Scientist: The target is the addiction module toxin RelE from Sphingomonas: MRPVTWAPRAKADLARIDVFYAERDPDFADEIGRAAIAASRFLGEFPAAGPIVDRDARKWRIAETDFLLLYRITFTGVEILRVRHGREDWQRAEP

The starting design is an 87-residue minibinder: MTEEEAEALLRAALERLTRGEEISAEETQEVTLAGLSVAIERVEANPGAPRAQRKLSELMMIRSQTRAGDLSNILEALAYIYVIVLD

Computed backbone of the complex, before any changes:
């Protein structure tokens, strides 16, 4: 398995999502956290699974949620760049 | 089949698909259904776990699609099954 690292912005994204749901739907908040970690581990094993969305950036949906991991393949492994809601406009993703 | 055997079967298929190798529809169907059998059994063994019913519904949907020959989104389906089997 290749190392998986989380950029500071990705950690902040996940923390913000957790805070948002912890008051509103705590079971879902717990599931998002578990599912995000599980998805990142999966990408460490299968880095090419997500389609390329911009240059070397790739996306991968966190199962059972509408959230995506944005990530890239590095020489040593995988770096998680952001955690975004799948319907959020990403400036470089527009055709 | 054991969980270890299912994990190995699923891993091999995922490695091939992510390398861009072609896998026949028949082999893909066989691997997916074998993995589903183990994953469903695992979820059913822990019915009080969070989101157990939702997971079971998703696995049953994947099973139905696979039996019908609908292999769109197979990479995501195999990934989902694999993560459940590994858990």
């Amino acid at each position: 398995m290749r190392p998986v690292t989380w950029a500071p912005r990705a950690k902040a994204d996940l923390a913000r999502i957790d805070v948002f749901y912890a008051e509103r739907d705590p079971d879902f908040a717990d599931e998002i956290g578990r599912a995000a970690i599980a998805a990142s581990r999966f990408l460490g094993e299968f880095p090419a699974a997500g389609p390329i969305v911009d240059r070397d950036a790739r996306k991968w949906r966190i199962a059972e949620t509408d959230f995506l991991l944005l990530y890239r393949i590095t020489f040593t492994g995988v770096e998680i760049l952001r955690v975004r809601h799948g319907r959020e406009d990403w400036q470089r993703a527009e055709p | 089949m054991t969980e270890e055997e299912a994990e190995a079967l699923l891993r091999a298929a995922l490695e091939r698909l992510t390398r861009g190798e072609e896998i026949s529809a028949e082999e893909t169907q066989e691997v997916t259904l074998a993995g589903l059998s183990v994953a469903i059994e695992r979820v059913e063994a822990n019915p009080g776990a969070p989101r157990a019913q939702r997971k079971l519904s998703e696995l049953m949907m994947i099973r139905s699609q696979t039996r019908a020959g609908d292999l769109s989104n197979i990479l995501e389906a195999l990934a989902y099954i694999y993560v459940i089997v590994l858990d």

How does it sit?

Colleague: Every structure and binding effect here is computed rather than measured. On binder helix 1, L14 lies against target F42 and F46, R11 and E15 also meet F46, and T18 covers target A48 and A49. From helix 4, L75, A79, Y82 and V83 spread across target F42, F46, A49 and W60.

Polar contacts surround this patch. Binder R11 and Y82 engage target E45, binder E76 pairs with target R61, and binder R51, K55 and Y80 gather around target E64.

Scientist: What do the binder mutations L14A, T18V and L75K do in the first round?

Colleague: The variant scores far below the start, with no reliable placement on the target. Alanine shortens the side chain covering target F42 and F46, valine removes a hydroxyl beside A48 and A49, and lysine brings charge toward A49 and W60. Poorer hydrophobic packing is a plausible cause. The start remains the working design.

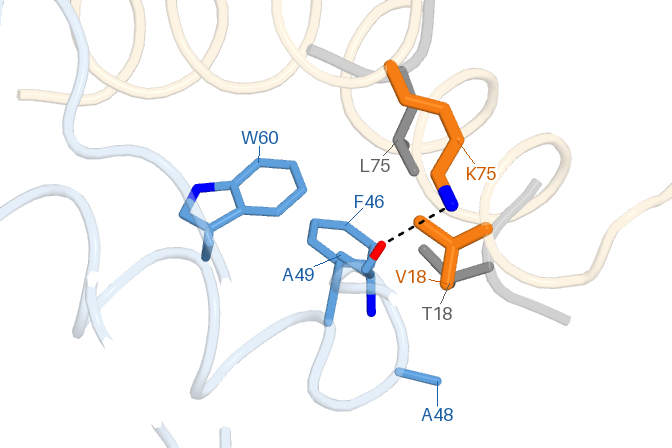
T18V and L75K are shown near target F46, A48, A49 and W60, with old side chains gray, new ones orange and target residues blue. Throughout, dashed lines are the polar contacts of just the one model drawn; only those that persist from model to model count as bonds in the text.

Scientist: And T18F, L75F and A79D?

Colleague: They score far below the working design and leave the binding geometry uncertain. Binder A79 sits against target F42 and W60, where aspartate would probably pay heavily for shedding water. The two new rings might also crowd target A49.

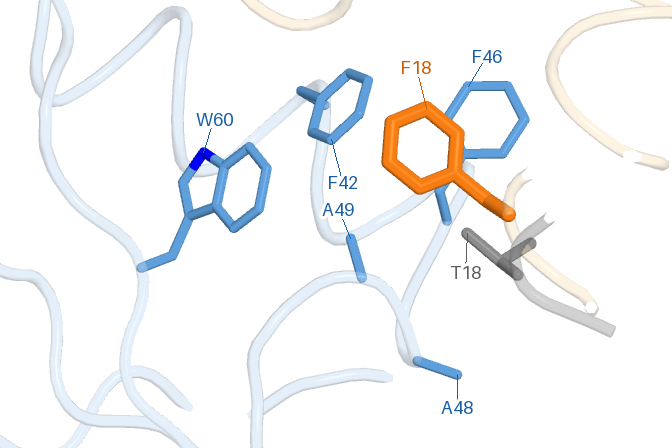
T18F is overlaid on the earlier pose beside target F42, F46, A48, A49 and W60.

Scientist: What about E76R and A79I, both on helix 4?

Colleague: That pair scores far below too, without a dependable pose. Arginine puts a positive charge where glutamate pairs with the positive target R61, while isoleucine may not fit alanine's space against target F42 and W60. Either could be responsible.

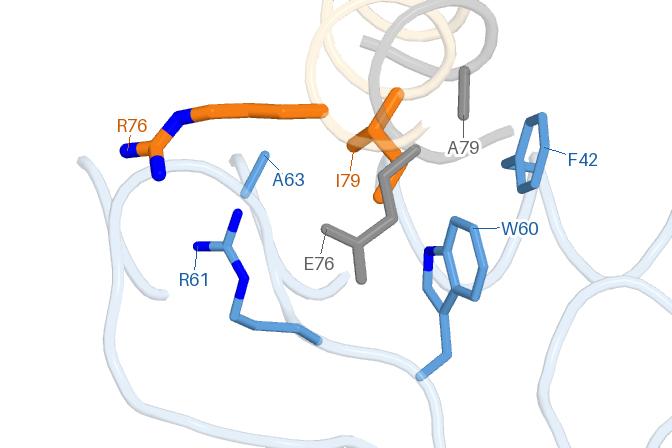
E76R and A79I are overlaid on the earlier pose with target F42, W60, R61 and A63.

Scientist: How do K55T and Y82R fare?

Colleague: Far below the working design. Binder Y82 rests against target F42 and F46 and hydrogen-bonds to E45. Arginine could suit that acid but would probably replace the ring poorly. Threonine also shortens helix 3's reach toward target E64. The new contacts can't be predicted with confidence.

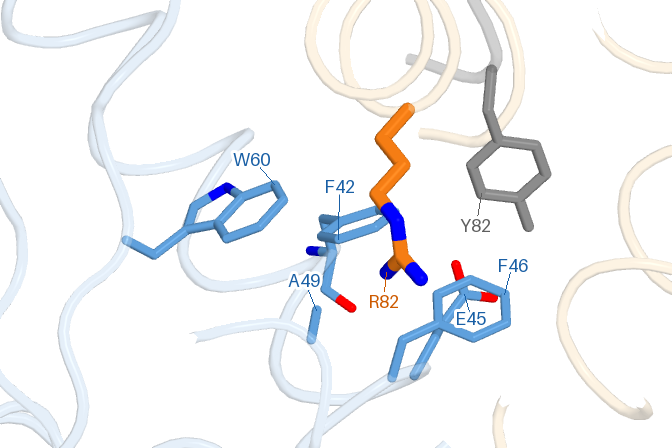
Y82R is superimposed on the earlier pose among target F42, E45, F46, A49 and W60.

Scientist: This round has R11I, L14E and E76G.

Colleague: It scores far below, and no clear docking emerges. The mutations remove the partners of target E45 and R61 and put an acid where leucine covers target F42 and F46. Glycine may also loosen helix 4, because its flexibility favors the unfolded chain.

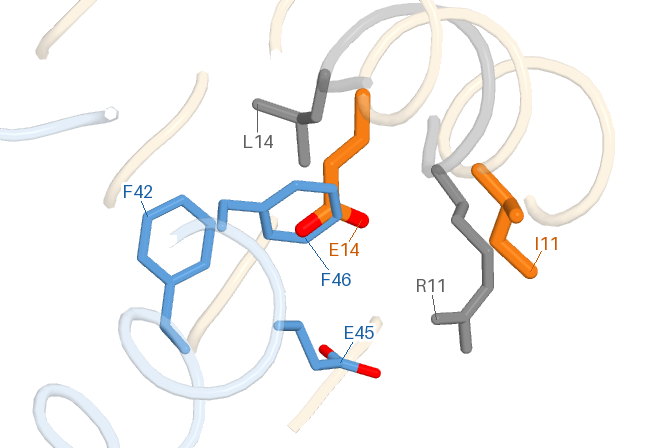
L14E and R11I are placed on the earlier pose beside target F42, E45 and F46.

Scientist: Suppose L14E comes with E15D and Y82F?

Colleague: The result again scores far below, with its placement unresolved. Phenylalanine lacks the hydroxyl that bonds to target E45, and aspartate has less reach toward target F46. The recurrence of L14E suggests that charge suits this aromatic patch poorly, though the mutation is never isolated.

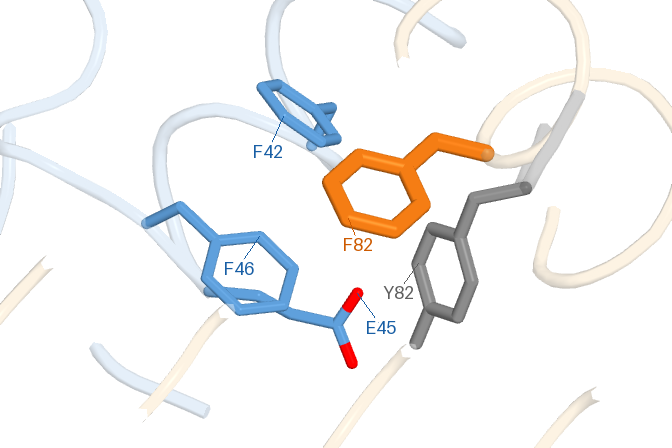
Y82F is overlaid on the earlier pose with target F42, E45 and F46.

Scientist: What happens with L14I, E15V and Y80D?

Colleague: Together they score far below the working design and give no trustworthy pose. Binder Y80 lies along target A63 and E64, so aspartate would trade that packing for an acid facing an acid. Isoleucine and valine branch close to the backbone, which may disturb helix 1's fit against target F46.

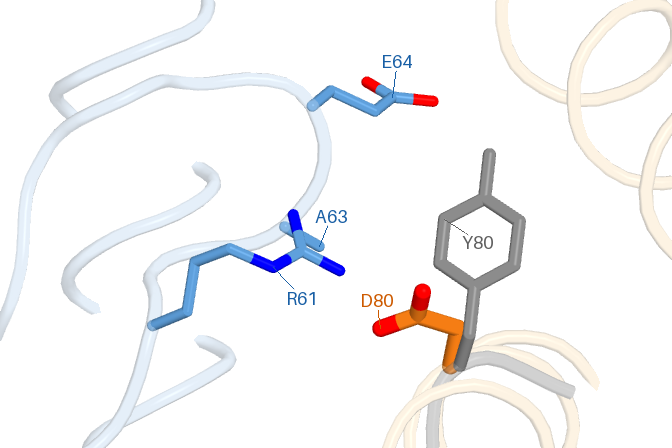
Y80D appears with target R61, A63 and E64.

Scientist: And L75Q with L86D?

Colleague: This variant scores far below. Binder L75 gives up its packing against target A49 and W60 for a glutamine hydrogen bond to the A49 backbone. Position 86 loses its faint contact with target E45, and binder Y82 stops packing against that residue. A new hydrogen bond apparently need not repay lost nonpolar contact.

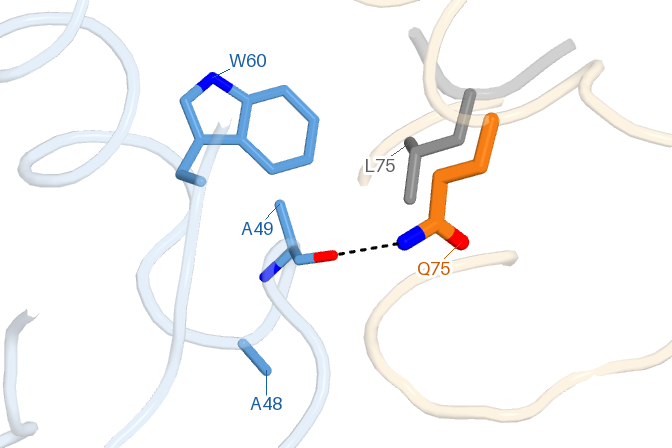
L75Q is shown beside target A48, A49 and W60.

Scientist: Where do L14H, E15D and E76G land?

Colleague: Far below the working design, with no settled arrangement. Histidine is more polar and rigid than the leucine against target F42 and F46, aspartate shortens its neighbor, and glycine removes the side chain meeting target W60 and R61. Both contacting helices may suffer.

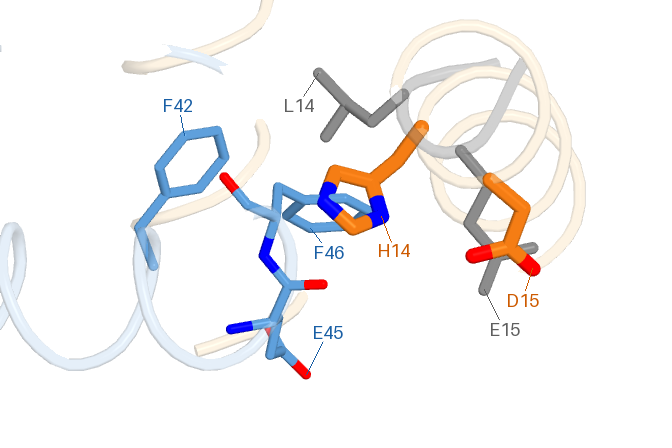
L14H and E15D are superimposed on the earlier pose near target F42, E45 and F46.

Scientist: What of R51A, E76N and L86F?

Colleague: That round scores far below. In the binder's loop, A51 still meets target E31 but loses the salt bridge to E64. Binder N76 only grazes target W60 and no longer pairs with R61, while binder F86 finds no lasting partner. Packing also lapses between binder R11 and target F46, and between binder Y82 and target E45. The losses probably add up.

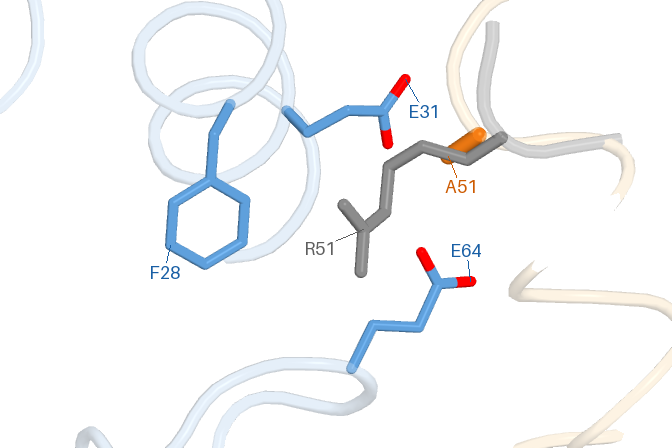
R51A appears with target F28, E31 and E64.

Scientist: How about E15P, E76D and A79K?

Colleague: They score far below, and the pose is unreliable. Proline can break helix 1 where it meets target F46, aspartate shortens the reach toward target R61, and lysine brings bulk and charge to alanine's place against target F42 and W60.

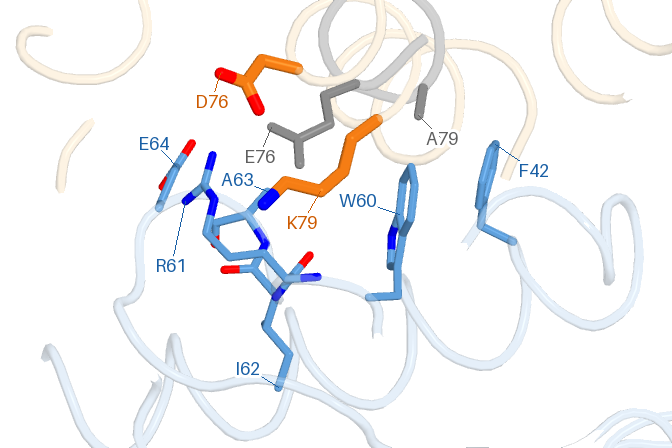
A79K and E76D are overlaid on the earlier pose with target F42, W60, R61, I62, A63 and E64.

Scientist: And R11F, K55A and L86M?

Colleague: This set scores far below as well, without a credible placement. Phenylalanine cannot reproduce binder R11's salt bridge to target E45, alanine offers little toward target E64, and methionine replaces a marginal contact. Simply making the rim less polar doesn't appear to help.

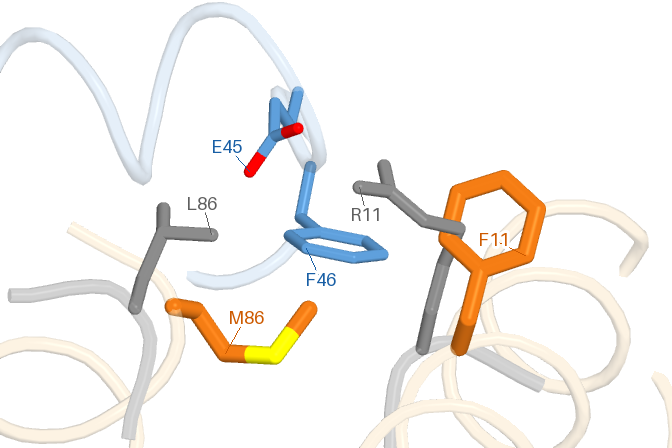
R11F and L86M are placed on the earlier pose beside target E45 and F46.

Scientist: What do E58T and L75I give?

Colleague: They score above the start, and both enter the working design. Binder I75 keeps leucine's contacts with target A49 and W60. On helix 3, E58 has no stable contact, whereas T58 brushes target E64, and binder K55's packing there fades. Isoleucine may fit better, or removing an acid near target E64 may ease repulsion; the effects can't be separated.

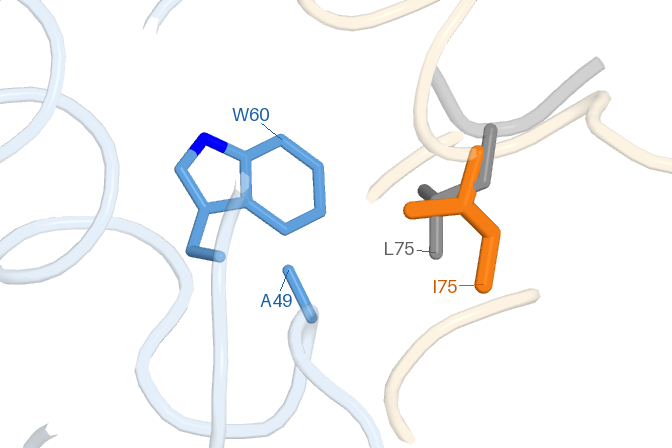
L75I is shown against target A49 and W60.

Scientist: From there, what about L14M, K55Q and Y80F?

Colleague: The combination scores far below the new working design. Binder M14 still covers target F42 and F46, and Q55, like the lysine, only skims target E64. Binder F80 keeps its packing but loses the hydrogen bond to that acid. Binder R51 also ends up near target R34, which may repel it. These modest changes don't fully explain so large a drop.

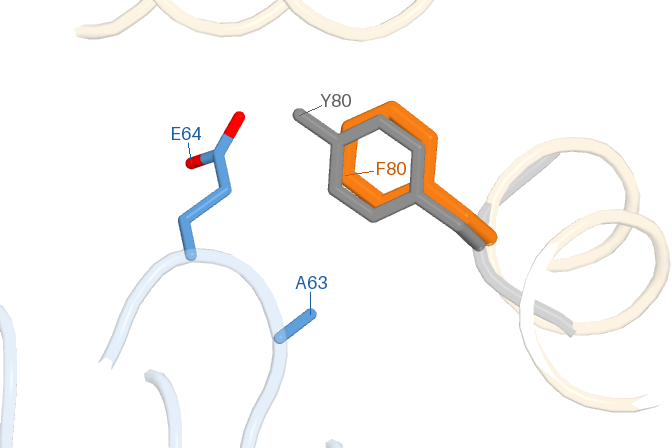
Y80F appears beside target A63 and E64.

Scientist: How does R11H with Y80S compare?

Colleague: It scores below the working design. Binder H11 stays against target F46, but the salt bridge to E45 becomes a hydrogen bond. Serine at binder 80 loses contact with target A63 and E64, suggesting that a hydroxyl on a short side chain is no substitute for the ring.

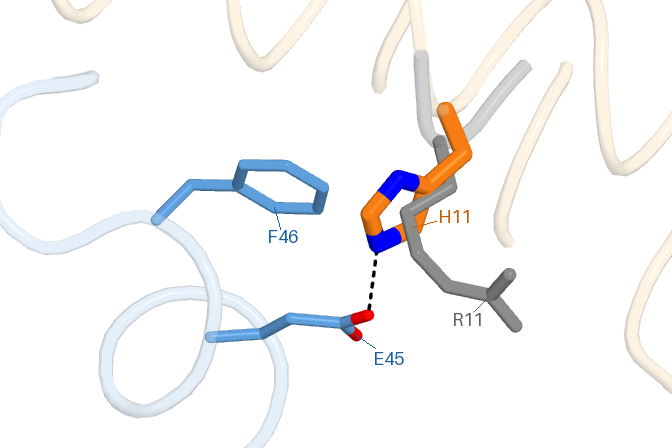
R11H is shown with target E45 and F46.

Scientist: And E15L, T18L and Y80F?

Colleague: These also score below. Binder L15 retains contact with target F46, and binder L18 adds that ring to its contacts with A48 and A49. Binder E76 regains packing against target W60, while F80 again gives up the hydrogen bond to target E64. Extra contact doesn't guarantee improvement, and the cause here is unclear.

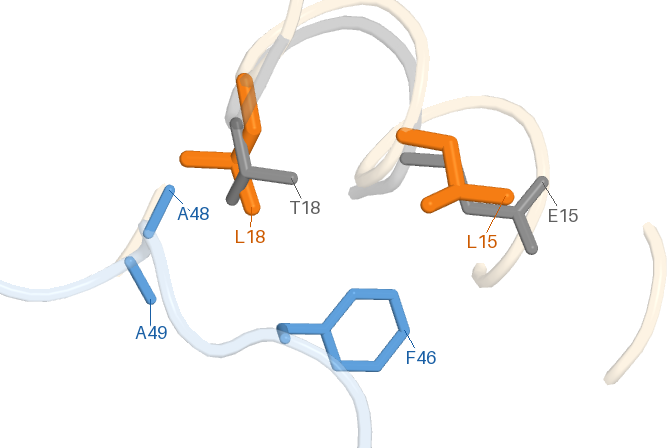
T18L and E15L appear near target F46, A48 and A49.

Scientist: What if Y80F comes with E76Q and V83I?

Colleague: That variant scores above the working design, and all three mutations carry forward. Binder I83 keeps valine's contact with target F42 and also reaches A38, perhaps filling spare room. Binder Q76 trades the salt bridge with target R61 for packing against W60. Binder F80 stays on target A63 and E64 without its hydrogen bond, while binder K55 gains a backbone hydrogen bond with E64. Neither lost bond seems essential here, but no single mutation can take the credit.

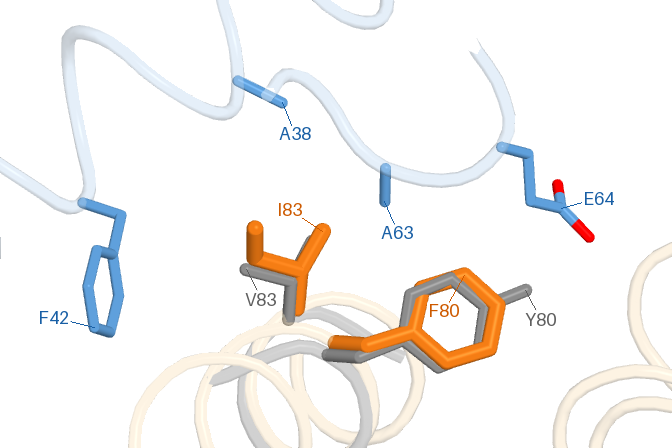
Y80F and V83I are shown with target A38, F42, A63 and E64.

Scientist: What comes of R54Q and Y82Q?

Colleague: They score far below that working design, and the binder has no convincing pose. Binder R54 had lain against target E64, and Y82 against target F42, E45 and F46. Glutamine can hydrogen-bond but lacks tyrosine's broad face, a likely loss, although shortening residue 54 may contribute.

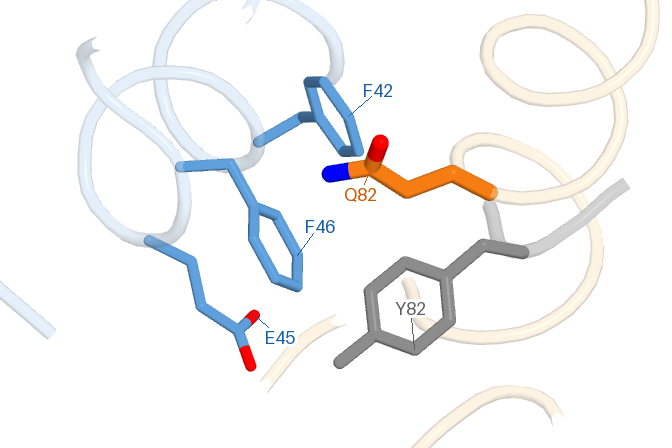
Y82Q is overlaid on the earlier pose beside target F42, E45 and F46.

Scientist: Which design is best overall?

Colleague: The one carrying E58T, L75I, E76Q, Y80F and V83I. It scores above the start and has a confidently predicted interface: MTEEEAEALLRAALERLTRGEEISAEETQEVTLAGLSVAIERVEANPGAPRAQRKLSTLMMIRSQTRAGDLSNIIQALAFIYIIVLD

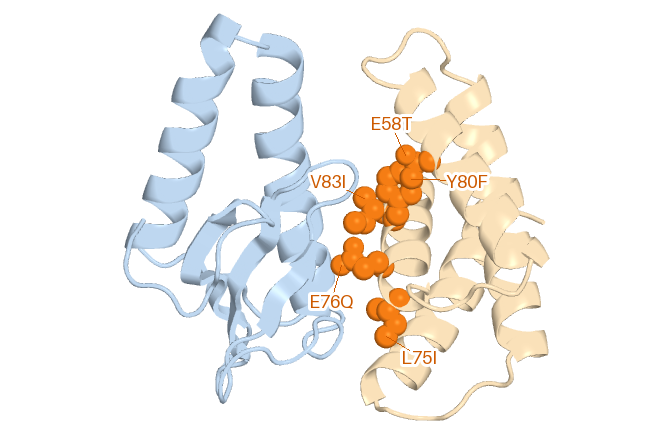
The final complex shows the target in pale blue, the binder in pale orange and the side chains that differ from the start as orange spheres.

Scientist: So what does this target want from a binder?

Colleague: The predictions favor close, largely nonpolar coverage of target F42, F46, A49 and W60. On the binder, that means leucine at 14, a compact threonine at 18, isoleucines at 75 and 83, a small alanine at 79 and tyrosine at 82. Around the edge, they favor binder R11 paired with target E45, an aromatic ring at binder 80 over target A63 and E64, and binder R54, K55 and T58 around E64, with T58 hydrogen-bonding to it. Binder 76 can be a neutral glutamine.

They disfavor charged or polar residues at binder 14 and 75, bulk or charge at 79, loss of the rings at 80 and 82, and glycine or proline within the contacting helices. Because every round combines mutations, each of these preferences remains an inference.